# Varying a minibinder against an SRPBCC family protein

The target, an SRPBCC family protein from Planococcaceae: MAFKESVYIDAPVETVFDITTDFEHAPSIMETVIRTEKLTEGPMQAGTEVKEVRNVRGREIETVLTVSEYVPHQTYSVKSDSTGMTVVYRYEFAAKEGGTTIDFTGSIQSKGLKNALIRPVFERILKKEDKDHLKKLKEYIEQQKTV

The starting binder, 72 residues long: SKDDDLRKEIVSILHAVFLTFSKGNQQELIRIIKYGIEKDDADFIYFLKIIPRVSLKKARQVFEELYKKVAN

Predicted complex (target, then binder):
């Protein structure tokens, strides 16, 4: 199952990509993100792992995100993996009319009968938790131009 | 209560999903659920990661209620 969103951001594609892929911005974009920690050495690239800590209604939840695609100014994918349940987020960037479009896809893959049973509940929770994240990203980036 | 409403909603969704499986898979799911209830093991902790703000007790109650619906 997948969920899709698109947004237009009034900023150059290089700026939009750099902010979207820089985990240090995540706490400023998403209220639930407390902190991030890069776990691998070297530059951002496919294979980079980042620990993300979220506060979800008073509970701290840690997730390790793995960068699965990294094509500067074009494509960025991250995945999180737990036993038999994999979430993949994919961003495609394109320059348009002096700004940038982002096409976002979130997908969930499951293995095993137990995970197939709970997957629809999990999908609804993720969709709710990640609601409007592109709008929040747009607001964060564009607010730097008007403040 | 609002907690009771959330639990009932989750049980209803899981029961509807359960009914979409084959009879053989339904029987295997029943065994999986019963084992998790009886052993209070790490599989209930995994379910907590999927349902935010669901305590171990609430996760157990969800699966206990689902088991009552499907095991008879």
């Amino acid at each position: 199952m997948a969920f899709k969103e698109s947004v237009y951001i009034d900023a150059p594609v290089e700026t939009v990509f750099d902010i979207t892929t820089d985990f240090e911005h995540a706490p400023s974009i998403m209220e639930t993100v407390i902190r991030t920690e890069k776990l691998t050495e070297g530059p951002m690239q496919a294979g980079t792992e980042v620990k993300e800590v979220r506060n979800v209604r008073g509970r701290e939840i840690e997730t390790v995100l793995t960068v699965s695609e990294y094509v500067p100014h074009q494509t960025y994918s991250v995945k999180s993996d737990s036993t038999g349940m994999t979430v993949v987020y994919r961003y495609e960037f394109a320059a348009k009319e002096g700004g940038t479009t982002i096409d976002f896809t979130g997908s969930i893959q499951s293995k095993g009968l137990k995970n197939a049973l709970i997957r629809p509940v999990f999908e609804r929770i993720l969709k709710k938790e990640d609601k409007d994240h592109l709008k929040k990203l747009k607001e964060y980036i564009e607010q730097q131009k008007t403040v | 209560s609002k907690d009771d409403d959330l639990r009932k909603e989750i049980v209803s969704i899981l029961h509807a999903v359960f009914l979409t499986f084959s009879k053989g898979n339904q029987q295997e799911l029943i065994r999986i659920i019963k084992y998790g209830i009886e052993k209070d093991d790490a599989d209930f902790i995994y379910f907590l990661k999927i349902i935010p703000r669901v305590s171990l007790k609430k996760a157990r109650q969800v699966f206990e209620e689902l088991y009552k619906k499907v095991a008879n």

The site centres on a helical stretch of the target, where nonpolar L113, A116, L117, I118, P120, V121, F122 and I125 lie among charged K114, R124 and E129. Nearby strands and loops add V56, R57, R59, I61, S82, T83 and M85.

All structures and outcomes here are computed, and none has been confirmed by experiment. Each mutant is built on and compared with the working design, the best so far, beginning with the starting binder.

## Around target L113 and L117

The binder is first altered by F21V/I33H. Its loop residue F21 rests against target L113, A116 and L117, while I33 in helix 2 grazes L117. The predicted grip is greatly loosened, and no reliable complex emerges. Valine probably cannot cover the patch as the ring does, though histidine may also disturb the binder's packing.

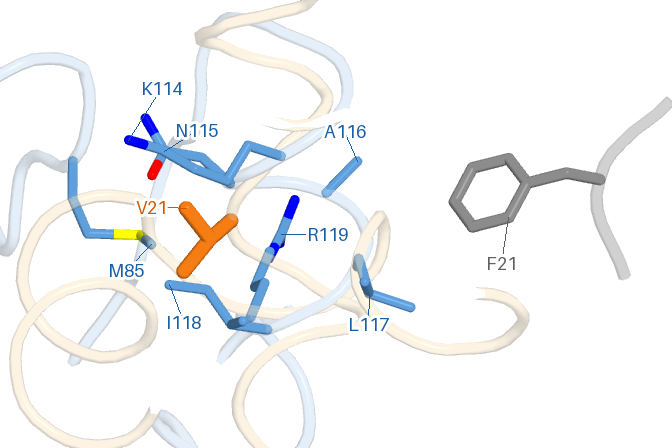
F21V overlaid on the working design's pose, with the old side chain gray, the new one orange, and target residues including A116 and L117 blue. Dashes in these pictures mark polar contacts in a single prediction; the discussion ignores those that don't recur across predictions.

E28N/L29F changes helix 2, where both original residues touch target L113 and L29 also reaches L117. This mutant is predicted to bind far worse. Its placement is uncertain, but a rigid ring may fit poorly in the leucine's space.

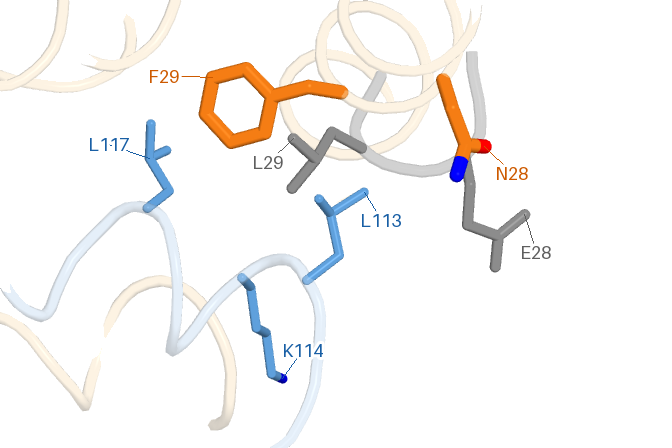
E28N/L29F beside target L113, K114 and L117.

V17Y/I51P replaces a helix 1 valine lying against target L117 and P120, and a loop isoleucine touching target I125. The consequence for modelled binding is a large loss, with no dependable pose. Tyrosine could crowd the target helix, or proline could distort the loop.

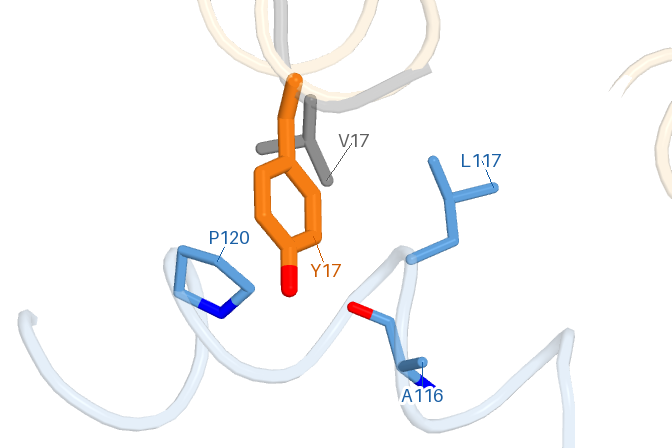
V17Y overlaid on the working design's pose, near target A116, L117 and P120.

## Beside the target's T83 loop

In binder helix 3, Y46H/L48Q replaces a tyrosine that brushes target S82 and M85 and a leucine with no lasting target contact. With these changes the predicted complex is tighter, and the mutant becomes the working design.

H46 hydrogen-bonds to target T83 and N115, while Q48 only skims target R59. Elsewhere, binder D3 gains a salt bridge to R57, I13 meets P120 and I50 meets M85, although L14 leaves I118 and P52 leaves V56. The compact, polar histidine plausibly suits this polar edge, but neither change is tested alone.

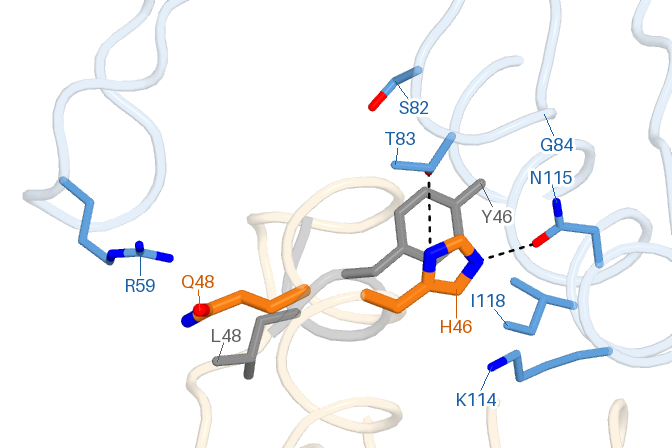
Y46H/L48Q with target R59, S82, T83 and N115.

## Along the target helix and its charged borders

E9H/D43A replaces two acids that form salt bridges: E9 in helix 1 with target R124, and D43 in helix 3 with target K114. Set against the working design, its computed binding is far inferior. No trustworthy pose remains, perhaps because both positive target residues lose a partner at once.

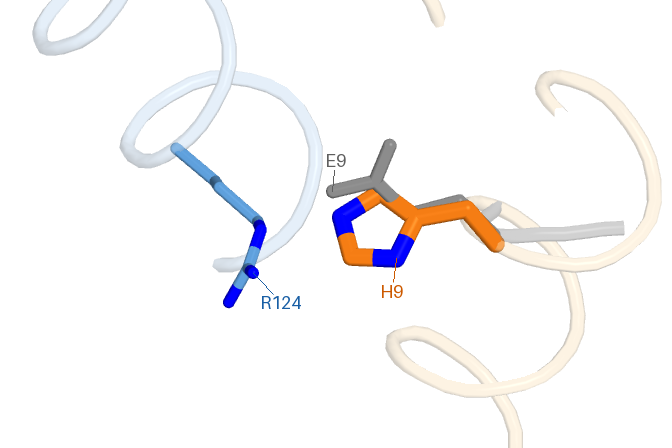
E9H overlaid on the working design's pose, facing target R124.

The binder is next altered by D3Y/F21Y. D3 in helix 1 pairs with target R57, and F21 covers target L113, A116 and L117. The expected grip is much looser, with no clear docking position. Burying a hydroxyl on that nonpolar patch may be costly, although the lost charge could contribute.

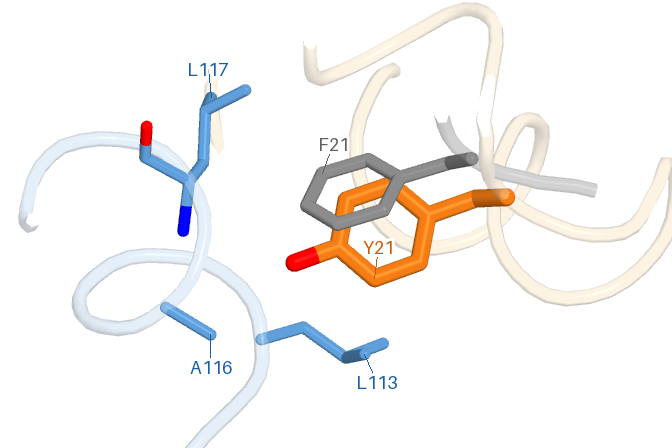
F21Y beside target L113, A116 and L117.

V17Y/L29V changes two neighbours of target L117, with V17 also touching target P120 and L29 target L113. The mutant is predicted to bind far worse and cannot be placed reliably. This repeated loss with Y17 suggests limited room there, though shortening L29 may also leave a gap.

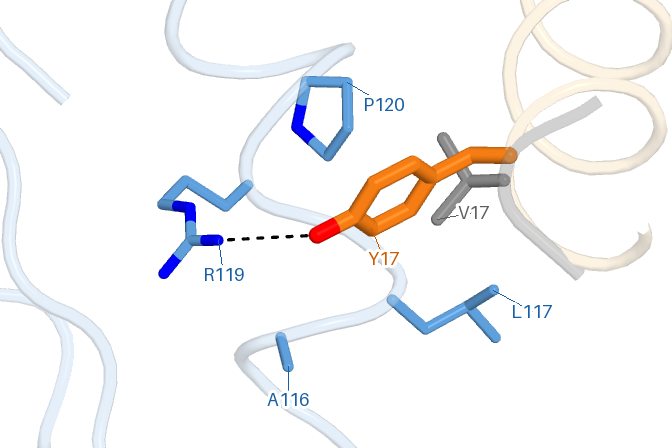
V17Y with target A116, L117, R119 and P120.

D3P/I13M alters helix 1, where D3 pairs with target R57 and I13 lies against target P120, V121 and R124. It makes essentially no difference to modelled binding, and is not kept. P3 has no steady partner, M13 retains V121 and R124, and binder I10 slips off V121. The D3 salt bridge therefore looks dispensable, which points to F21Y as the likelier problem in D3Y/F21Y.

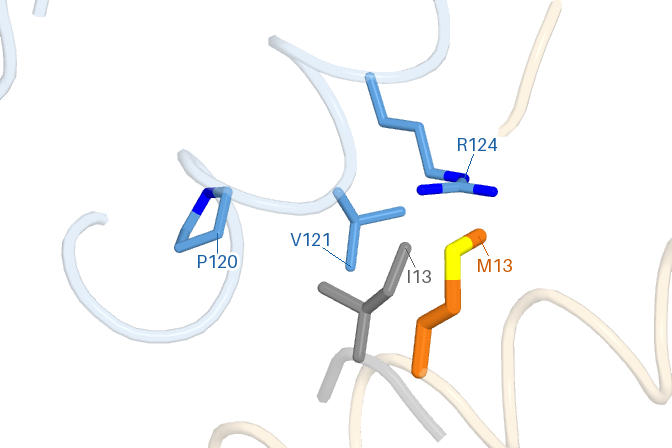
I13M beside target P120, V121 and R124.

I13E/V17N puts polar side chains on successive turns of helix 1, where I13 touches target P120, V121 and R124, and V17 touches L117 and P120. When it is introduced, the predicted complex is tighter, and both changes are carried forward.

E13 still lies against V121 and adds a salt bridge to R124. N17 keeps the P120 contact and hydrogen-bonds to the L117 backbone, while binder R53 stops packing against target E129. Both new residues seem to find polar partners without adding much bulk, though their shares of the gain cannot be separated.

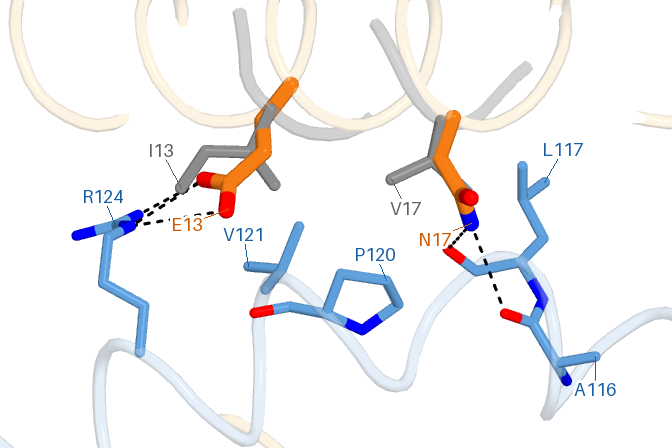
I13E/V17N with target A116, L117, P120, V121 and R124.

## The nonpolar face at target L117

N25Y/L29W enlarges two helix 2 residues that touch target L113, with L29 also meeting L117. Compared with the working design, its computed binding is far inferior and its pose unresolved. Phenylalanine, valine and tryptophan at 29 have all accompanied large losses, suggesting that leucine's particular shape matters.

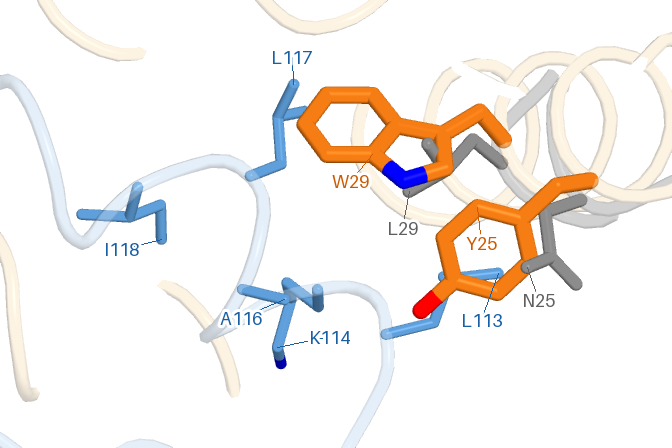
N25Y/L29W overlaid on the working design's pose, near target L113, K114 and L117.

F18W/L66M alters residues in helices 1 and 4 that only graze target L117. The predicted grip is loosened. W18 remains a marginal contact, M66 makes no lasting one, and binder L14 regains target I118. These small shifts do not explain the loss.

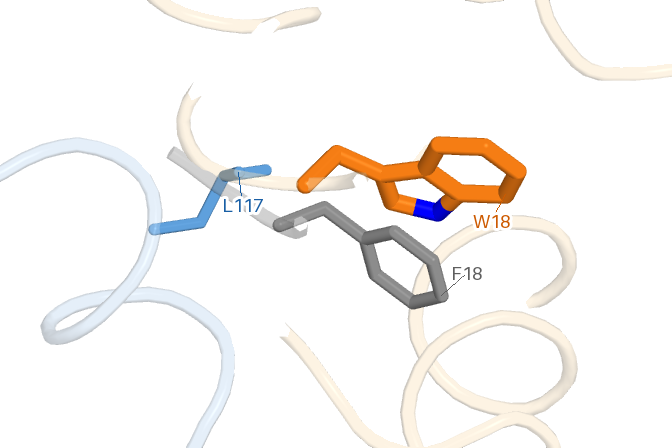
F18W beside target L117.

L14Q/N25E replaces the helix 1 leucine lying on target L117 and V121, and the helix 2 asparagine next to target L113. This mutant is expected to bind far worse, and yields no credible complex. Glutamine may bury a polar group without a partner, while glutamate brings charge to a nonpolar patch.

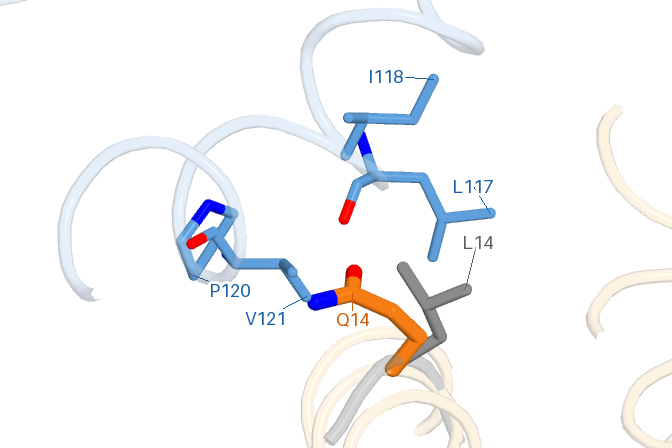
L14Q overlaid on the working design's pose, among target L117, I118, P120 and V121.

## Target R124 and the neighbouring strands

E13F/P52W changes the glutamate that touches target V121 and pairs with R124. It also replaces a loop proline that contacts target V56 and I61 and makes a backbone hydrogen bond to R59. The result is a loss in modelled binding. F13 keeps only V121, and W52 reaches V56, I61 and E129 but lacks the bond to R59. Extra aromatic surface apparently fails to repay the lost polar interactions.

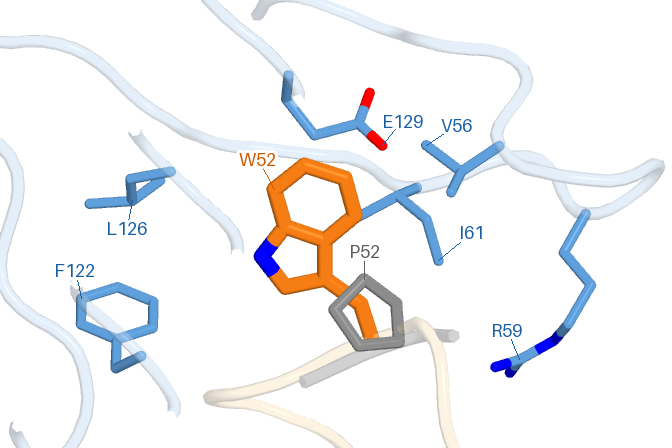
P52W with target V56, R59, I61 and E129.

E9L/E13K replaces both helix 1 glutamates that pair with target R124. With these changes the predicted complex is far weaker, and its geometry is uncertain. The likely cause is electrostatic, since the arginine loses its acidic partners and would face a positive lysine.

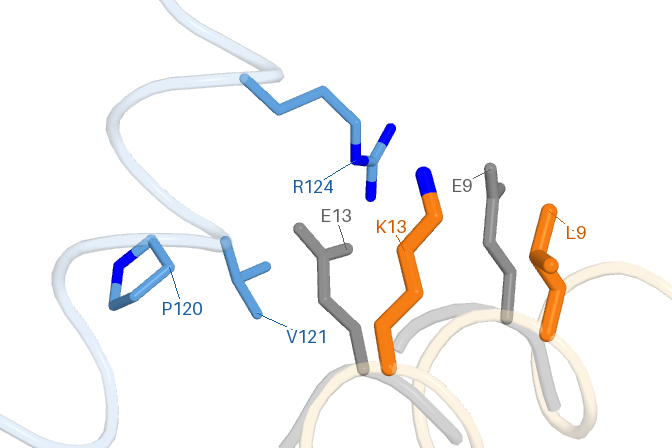
E9L/E13K overlaid on the working design's pose, near target P120, V121 and R124.

## From target P120 out to the rims

N17W/N25L replaces two asparagines: N17 bonds to the backbone of target L117 and touches P120, while N25 meets target L113. Against the working design, computed binding is far inferior, with no settled pose. Tryptophan cannot be expected to reproduce that hydrogen bond and, like tyrosine, is probably too large here.

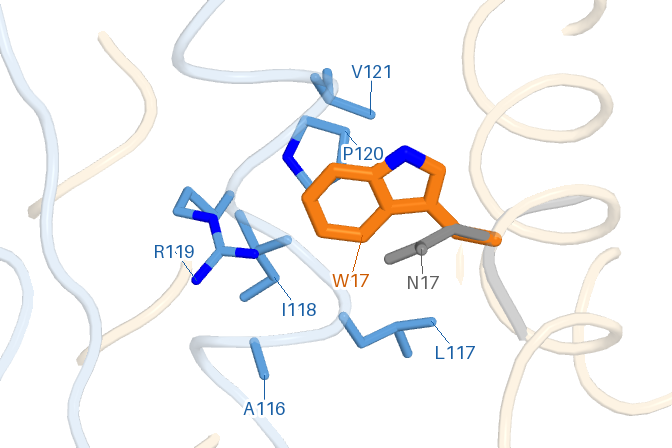
N17W overlaid on the working design's pose, near target A116, L117 and P120.

D43L/R53Q removes two charges from the binder. D43 in helix 3 pairs with target K114. Loop residue R53 pairs with target E129 and touches R57, but sits close to the like charges of target R57 and K128. The predicted grip is tightened, and this mutant becomes the working design.

L43 lies against K114, whose long side chain offers nonpolar surface. Q53 contacts target V56, R57 and I125, makes a backbone hydrogen bond to R57, and hydrogen-bonds to E129. Binder K49 gains a backbone bond to target S82 and I50 reaches I118, while H46 stops packing against T83. Relief of charge repulsion plausibly lets the loop settle, although L43 may share the credit. The K114 salt bridge appears replaceable, which casts suspicion on E9H in E9H/D43A.

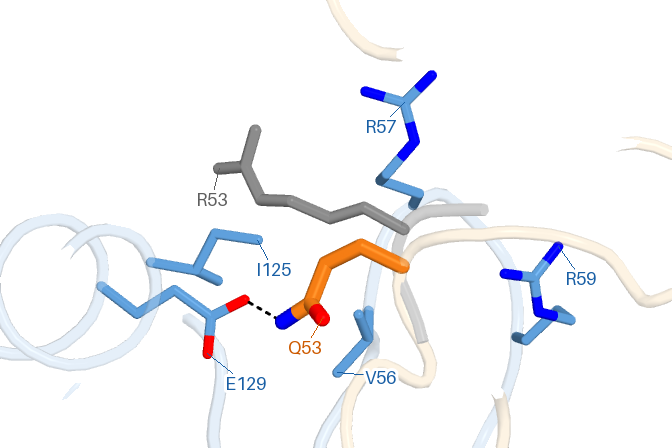
R53Q with target V56, R57, R59, I125 and E129.

## The whole interface

The best design of the series carries I13E/V17N/D43L/Y46H/L48Q/R53Q and is predicted to bind far better than the start, with a confidently modelled interface.

Its sequence: SKDDDLRKEIVSELHANFLTFSKGNQQELIRIIKYGIEKDDALFIHFQKIIPQVSLKKARQVFEELYKKVAN

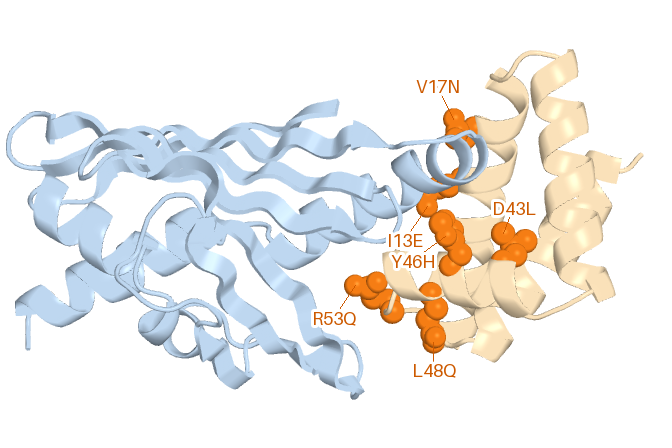
The final complex, with the target pale blue, the binder pale orange, and side chains that differ from the start as orange spheres.

Because the changes come in pairs, preferences at single positions are inferences. The predictions favor a closely fitted nonpolar centre, with binder L14, F21 and L29 around target L117, and F47, I50 and I51 over target I118, F122 and I125.

Around that centre, they favor polar side chains with specific partners: glutamates at binder positions 9 and 13 for target R124, a small amide at 17 for the target backbone, histidine at 46 for target N115, and neutral glutamine at 53 between target R57 and E129. Leucine suits position 43, and position 3 need not be acidic.

The predictions argue against bulky rings at 17 or 52, reshaping F21 or L29, a polar residue at 14, and positive charge facing the target's arginines.